Substitutions in a minibinder against the B chain of heat-labile enterotoxin IIA

An exposed β-strand beside a nonpolar patch sets a binder a double problem: backbone amides and carbonyls need hydrogen-bond partners, while the neighboring hydrocarbon needs a surface of matching shape. The site studied here, on the B chain of heat-labile enterotoxin IIA from Enterobacteriaceae, had this character. All structures and changes in binding described below were predicted, and none was measured.

The target sequence was: MKLSYISKAYFLFLCVMPSLAYAGPSKSFIDACNATTGKLWSEEYLIKYSADTNTEHNGIYVVSESGGVWRIPGAQYYPDNHIVNEAYKTALIAVMTGMPVSLCATESTTPNEIWSIEIRNK

The starting minibinder, 69 residues long, was: DDARATYSMSLERKDGNLYFHVFFHDGDKGEGFRVPVPDLSPEAFAAMIAFLADGNDSEDLARLRRALS

In the starting model, Tyr7, Met9, Leu11 and Arg13 of the binder's first strand paired through their backbones with target Thr53, Ala51, Tyr49 and Ile47. Binder Leu11, Leu18, Phe45 and Ile49 gathered around Met96 on a target helix, and binder Leu52 lay against target Leu92. Each new design was made from the best design so far and compared with it.

Ser8Tyr + Glu12Ile + Phe45Ile ranked lower than the starting design. On the first strand, Ser8 had hydrogen-bonded to target Asp52 and Glu12 had rested against target Lys48, while Phe45 reached target Met96 from the first helix. Removing an acid beside lysine or a ring beside methionine may have mattered, but the variant could not be placed reliably on the target.

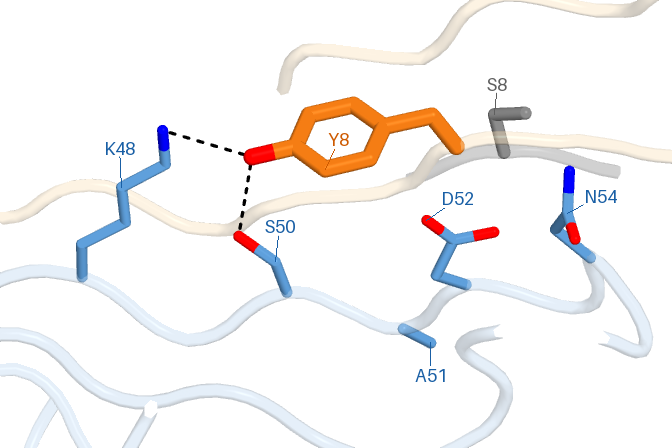
Ser8Tyr is shown near target Ser50, Asp52 and Asn54, with the old side chain gray, the new one orange and target residues blue. Dashes in these pictures mark polar contacts in a single prediction; the text follows the consensus of the predictions, so the two can differ.

Ser10Gln + Leu11Glu + Ile49Arg was strongly disfavored by the calculation. Ser10 had touched target Lys48 and Ser50, Leu11 had covered target Val95 and Met96, and Ile49 had met the same methionine. No dependable complex emerged. Two nonpolar side chains had become charged, and the cost of stripping water from them at a hydrophobic surface was a plausible cause.

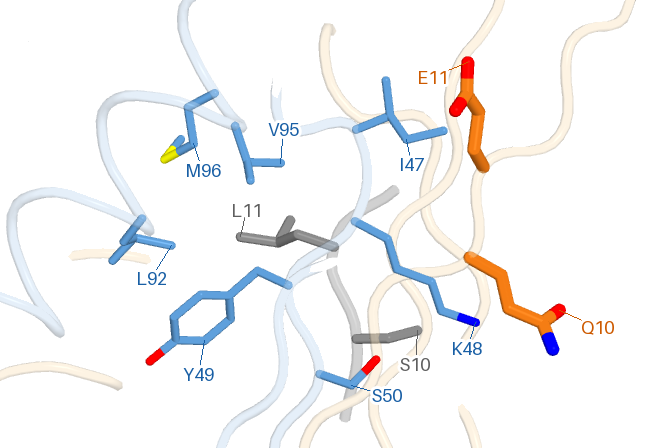
Leu11Glu and Ser10Gln are overlaid on the earlier pose, near target Lys48, Ser50, Val95 and Met96.

Met9Leu + Ser10Asp was predicted to weaken binding. The Met9 side chain had lain against target Tyr49 and Ala51, with Ser10 beside target Lys48. An aspartate might have attracted that lysine, but the binding geometry was too uncertain to show what either new residue did.

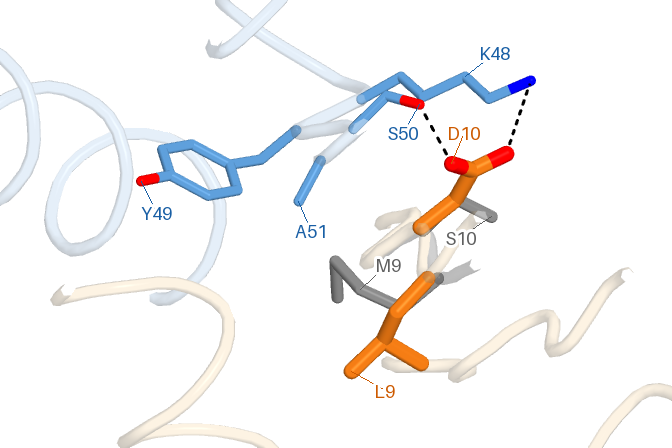
Ser10Asp and Met9Leu appear alongside target Lys48, Tyr49, Ser50 and Ala51.

Ser8Leu + Met9Val + Phe45Tyr ranked about level with the starting design, which was retained. Leu8 replaced the hydrogen bond to target Asp52 with packing. Val9 kept its backbone pairing with target Ala51 but lost methionine's side-chain contacts, and Tyr45 only grazed target Met96. The substitutions were either individually tolerated or offset one another.

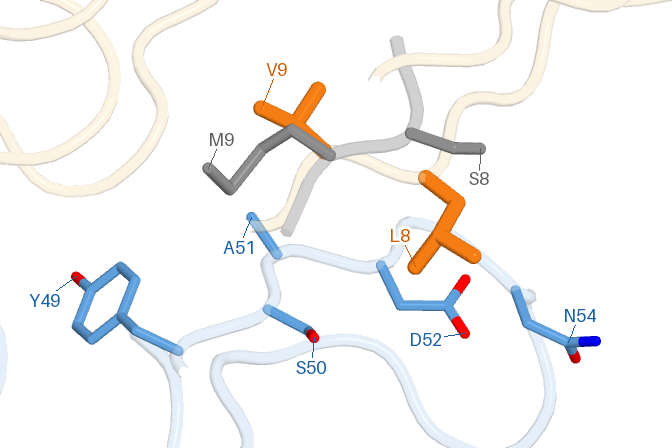
Met9Val and Ser8Leu are drawn with target Tyr49, Ala51 and Asp52.

Arg13Lys + Leu52Ile underperformed in silico. Arg13 had donated hydrogen bonds to the backbone of target Val95 and Met96, and Leu52, in the first helix, had contacted target Leu92. Lysine keeps the charge without arginine's broad array of donors, and isoleucine branches nearer the backbone. Either difference could have counted, although no reliable pose was available to check.

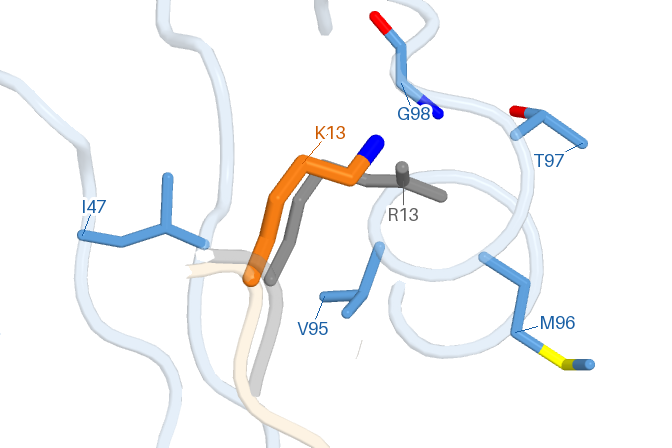
Arg13Lys is shown with target Ile47, Val95, Met96 and Gly98.

Arg4Tyr + Tyr7Lys + His25Phe was disfavored by the calculation. Of the residues replaced, only Tyr7 had made steady contact, lying against target Ala51 and Thr53 and hydrogen-bonding to the latter. Losing its ring may have loosened this end of the paired strands, though the variant's placement remained unresolved.

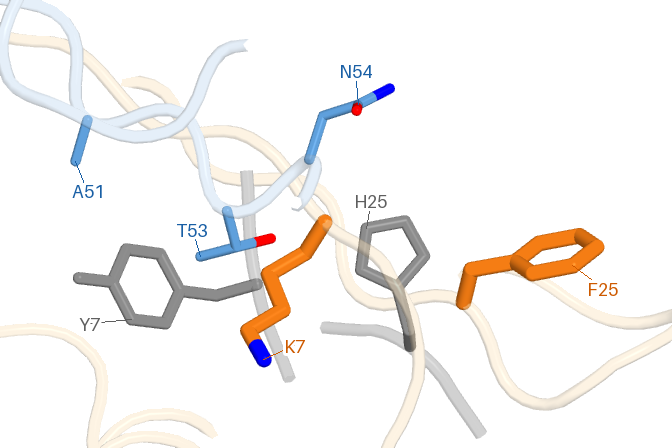
Tyr7Lys and His25Phe appear near target Ala51, Thr53 and Asn54.

Thr6Gly + Ser8Leu + Ser10Glu ranked higher and became the best design so far. Where Ser10 had simply touched target Lys48 and Ser50, Glu10 added a salt bridge to the first and a hydrogen bond to the second. Leu8 leaned on target Asp52, and position 6 stayed marginal. The carboxylate's reach offered a likely explanation, but its effect was not isolated, and all three substitutions were carried forward.

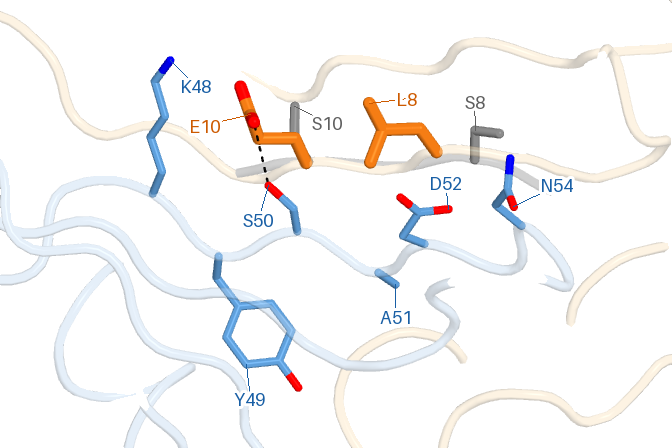
Ser10Glu and Ser8Leu are shown beside target Lys48, Ser50 and Asp52.

Asp2Tyr + Tyr7Leu + Arg13Ile ranked far below that design. Asp2 had made no steady contact, but Tyr7 had engaged target Thr53, and Arg13 had by now hydrogen-bonded to the backbone of target Leu46 and Val95. An isoleucine side chain cannot donate such bonds. Altering both ends of the strand may explain why no convincing pose was found.

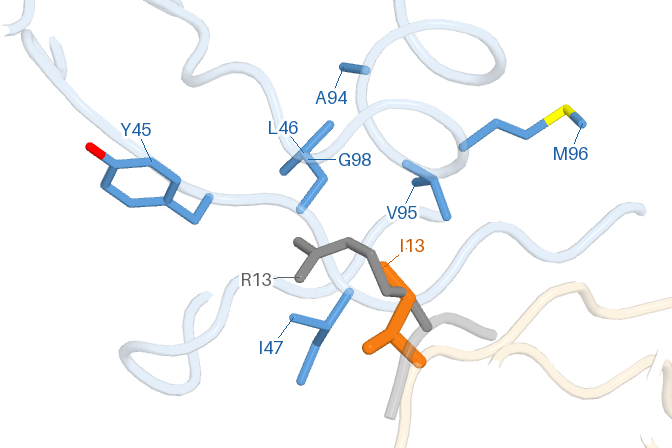
Arg13Ile is drawn among target Leu46, Ile47, Val95 and Gly98.

Leu8Lys + Ala53Tyr was predicted to weaken binding. Lys8 kept leucine's contact with target Asp52 and also reached target Ser50. In the first helix, Ala53 had skimmed target Tyr88, Lys89 and Leu92, whereas Tyr53 settled against Lys89. Binder His25 even gained a hydrogen bond to target Asp52, so the contacts did not account for the decline.

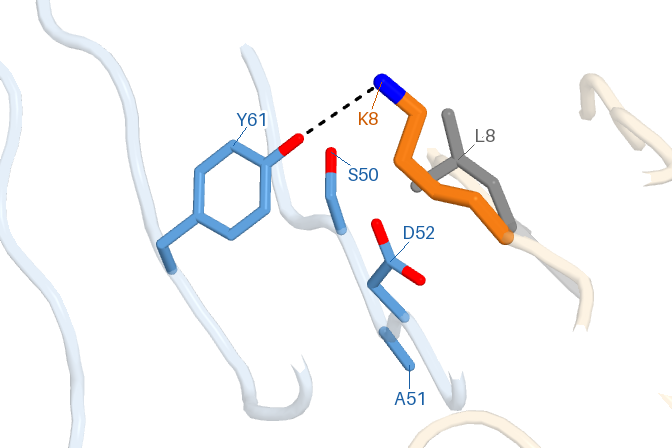
Leu8Lys appears with target Ser50, Asp52 and Tyr61.

Glu12Ile + Ala53Leu + Asp54Ser underperformed in silico. Leu53 turned alanine's light contacts into packing against target Tyr88, Lys89 and Leu92. Ile12 still touched target Lys48, while Ser54 lost aspartate's faint contact with target Lys89. Removing acids near these lysines may have cost more than any benefit from the added packing.

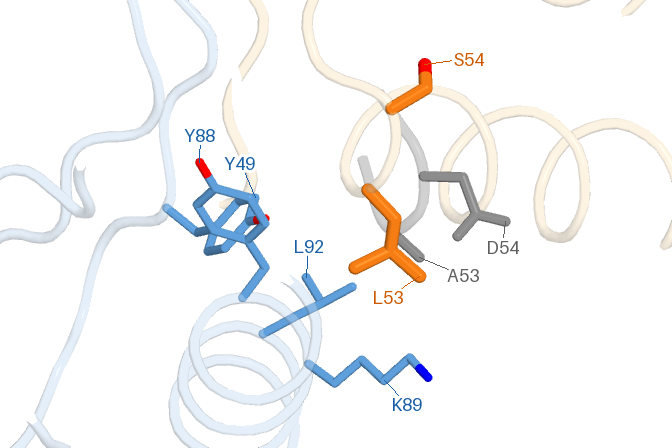
Ala53Leu and Asp54Ser are shown near target Tyr88, Lys89 and Leu92.

Leu11Val + Val37Ile + Gly55Pro was favored by the calculation and carried forward. Val11 kept the backbone pairing with target Tyr49, but its side chain met target Leu92 instead of Val95 and Met96. Previously disengaged loop positions joined in, Ile37 brushing target Met96 and Pro55 resting on target Ile60 and Tyr88. Binder Arg13 also gained a salt bridge to target Glu65. Proline may have both stiffened its loop and supplied nonpolar surface, although the gain belonged to the whole set.

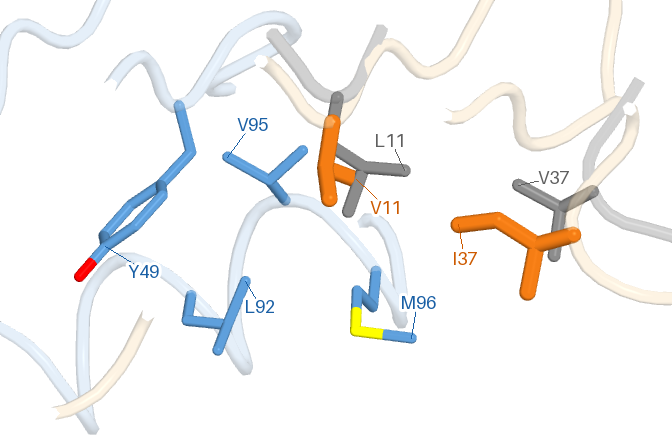
Leu11Val and Val37Ile are drawn with target Tyr49, Leu92, Val95 and Met96.

Gly6Glu + His25Lys + Ala53Ser ranked far lower than the new best design so far. Glu6 only skirted target Thr53, Asn54 and Thr55, while Lys25 and Ser53 lost their predecessors' light contacts. Despite gains elsewhere, binder Tyr7 left target Ala51, Pro55 left target Ile60, and Leu52 lost a backbone hydrogen bond to target Tyr49, suggesting a disturbance spread across the interface.

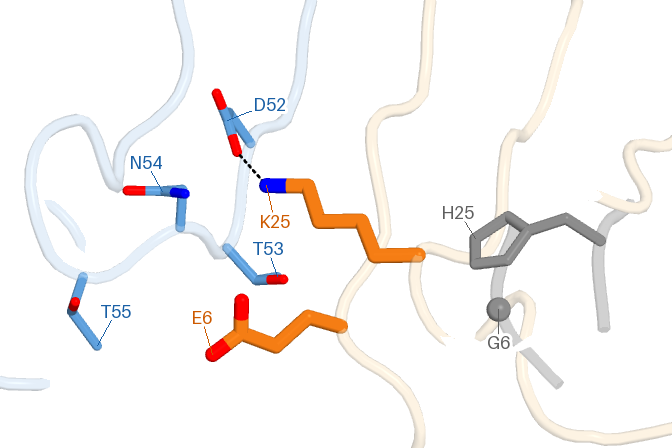
Gly6Glu and His25Lys appear near target Asp52 through Thr55, with the old binder overlaid on the new pose.

Leu8Lys + Val11Leu was predicted to weaken binding greatly. Position 8 stayed against target Asp52, and the restored Leu11 switched from target Leu92 back to Val95 and Met96. Binder Arg13 lost its salt bridge to target Glu65, and Pro55 came away from target Tyr88. The smaller valine may have let the binder seat better, but Lys8 had also featured in an earlier decline and could have shared responsibility.

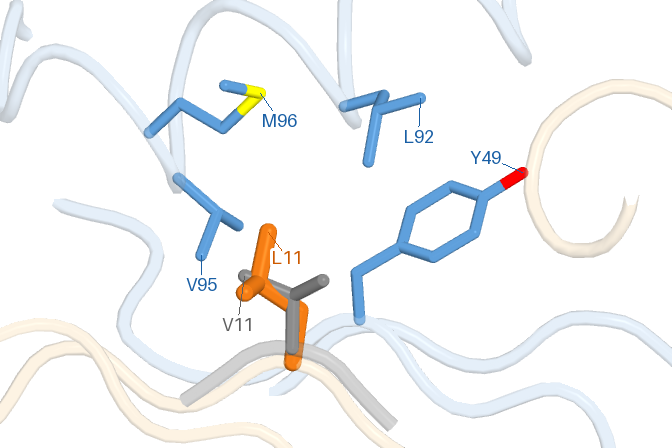
Val11Leu is shown with target Tyr49, Leu92, Val95 and Met96.

Glu10Lys + Arg13Gln + Ile49Met underperformed by a wide margin in silico. Glu10 had adjoined target Lys48, Arg13 had paired with target Glu65, and Ile49 had touched target Met96. The new contacts could not be established, but placing like charges together while neutralizing the arginine probably spoiled the electrostatic match.

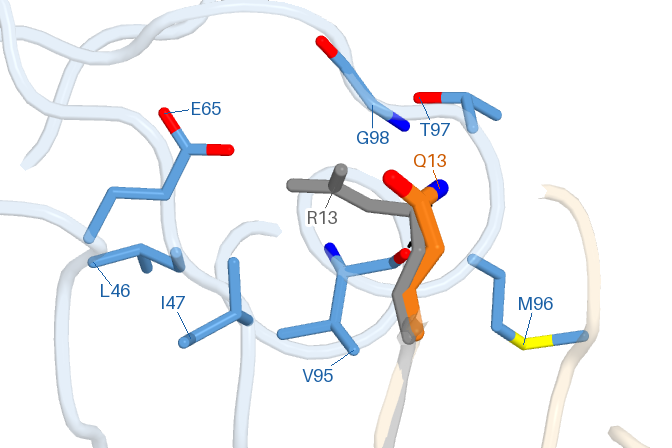
Arg13Gln is drawn near target Leu46, Ile47, Glu65 and Val95.

Met9His + Leu18Met + Ala53Tyr was heavily disfavored by the calculation. His9 preserved the backbone pairing with target Ala51, Met18 on the second strand still met target Met96, and Tyr53 pressed on target Lys89 and Leu92. Binder Tyr7, however, lost its hydrogen bonds to target Thr53 and its contact with Ala51. Fraying there may have outweighed the packing gained elsewhere.

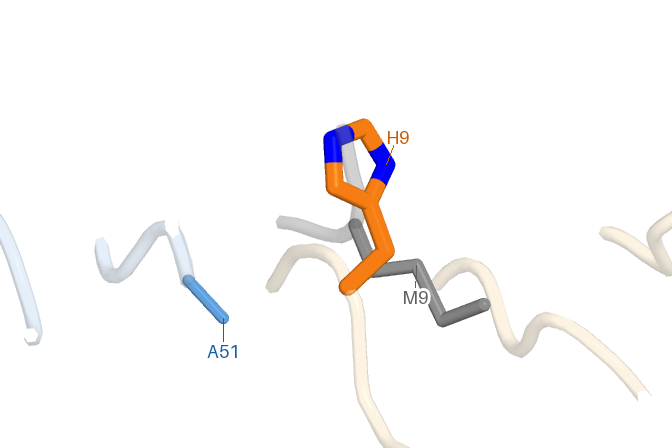
Met9His appears beside target Ala51.

Arg34Asn + Glu59Asp outperformed the best design so far in silico and replaced it. Neither position 34, on the third strand, nor position 59, in the second helix, touched the target steadily before or after. Binder Arg13 regained packing against target Ile47, but the contacts offered little further explanation, and the effect was presumably indirect.

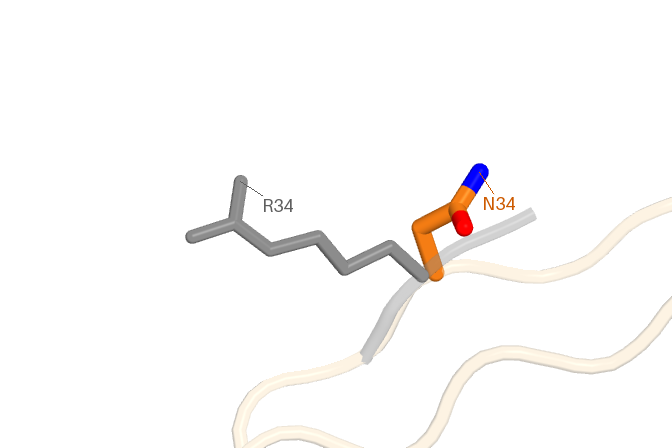
Arg34Asn is shown with no target residue close enough to draw.

Phe23Leu + Phe45Tyr ranked far lower. Phe45 had lain against target Met96, whereas Phe23, on the second strand, had no steady target contact and may have supported the fold. The variant gave no trustworthy pose. Since Tyr45 had appeared earlier without a net penalty, its hydroxyl alone was not an obvious culprit.

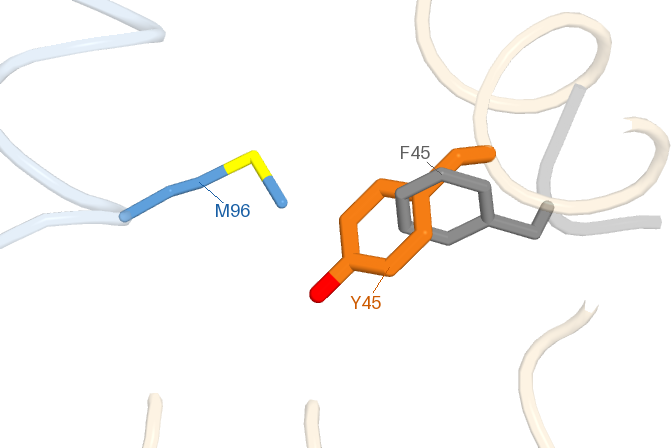
Phe45Tyr is overlaid on the earlier pose beside target Met96.

With Met9Val + Phe33Tyr + Ala46Asp, predicted binding weakened sharply. Val9 maintained the pairing with target Ala51, and positions 33 and 46 remained off the interface. Yet the binder shifted, and Tyr7, Val11 and Pro55 lost their packing against target Ala51, Leu92 and Tyr88, respectively. Val9 had been tolerated in another combination, so added polarity in the third strand or first helix may have unsettled the scaffold.

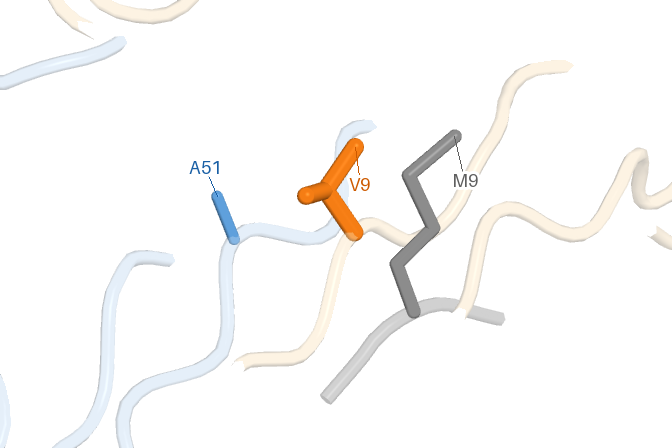
Met9Val is drawn next to target Ala51.

Phe23Leu + Lys29Arg + Phe33Tyr was strongly disfavored by the calculation. None of these strand positions contacted the target steadily in either design, and the separation of binder Pro55 from target Ile60 hardly explained so large a fall. Both phenylalanine substitutions had occurred in other steep declines, consistent with a structural role.

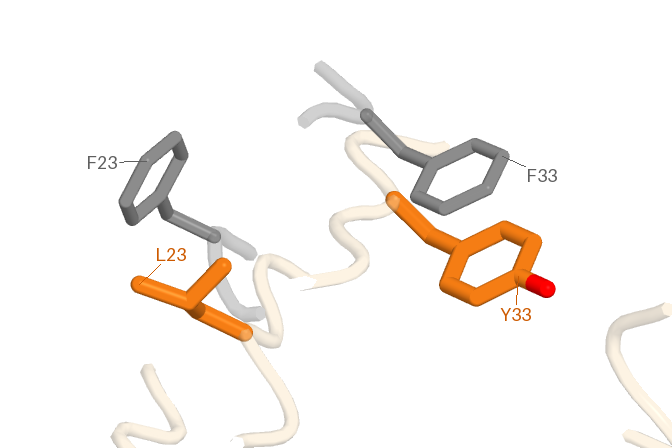
Phe23Leu and Phe33Tyr are shown with no target residue within drawing range.

The best design overall combined Thr6Gly + Ser8Leu + Ser10Glu + Leu11Val + Arg34Asn + Val37Ile + Gly55Pro + Glu59Asp. It ranked far higher than the starting design, and its interface was modelled with confidence.

Its sequence was: DDARAGYLMEVERKDGNLYFHVFFHDGDKGEGFNVPIPDLSPEAFAAMIAFLADPNDSDDLARLRRALS

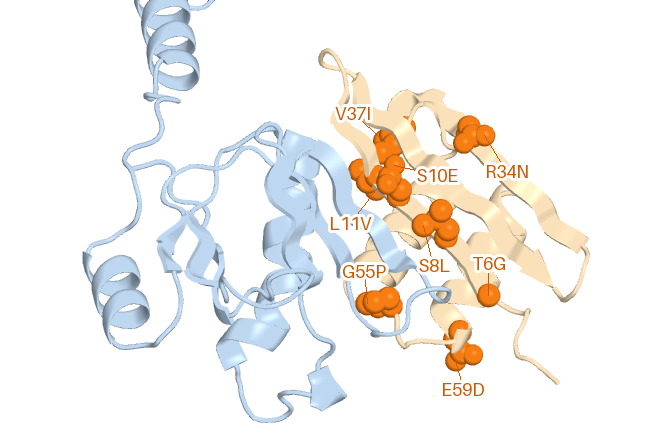
The final complex is shown with the target pale blue, the binder pale orange and side chains differing from the start as orange spheres.

Taken together, the predictions favored a binder strand paired with the target through the backbones of positions 7, 9, 11 and 13. Its ends were held by Tyr7, against target Ala51 and Thr53, and by Arg13, which combined hydrogen bonds to the target backbone with a salt bridge to target Glu65. Between them, the preferred design carried leucine at 8, a compact valine at 11, and glutamates at 10 and 12 beside target Lys48. Nonpolar side chains covered the target helix: binder Leu18, Phe45 and Ile49 on Met96, binder Leu52 on Leu92, and binder Pro55 on Tyr88 and nearby Ile60.

The calculation disfavored combinations that replaced binder Tyr7 or Arg13, put charge against the hydrophobic patch, placed lysine at 8 or 10, enlarged Ala53, or altered Phe23 or Phe33. Because substitutions always came in groups, these preferences remained inferences. An added contact was a poor guide by itself: the salt bridge from binder Glu10 to target Lys48 appeared in several much lower-ranked designs and was absent from the final one. What the predictions favored was keeping the strand pairing and the nonpolar cover intact together.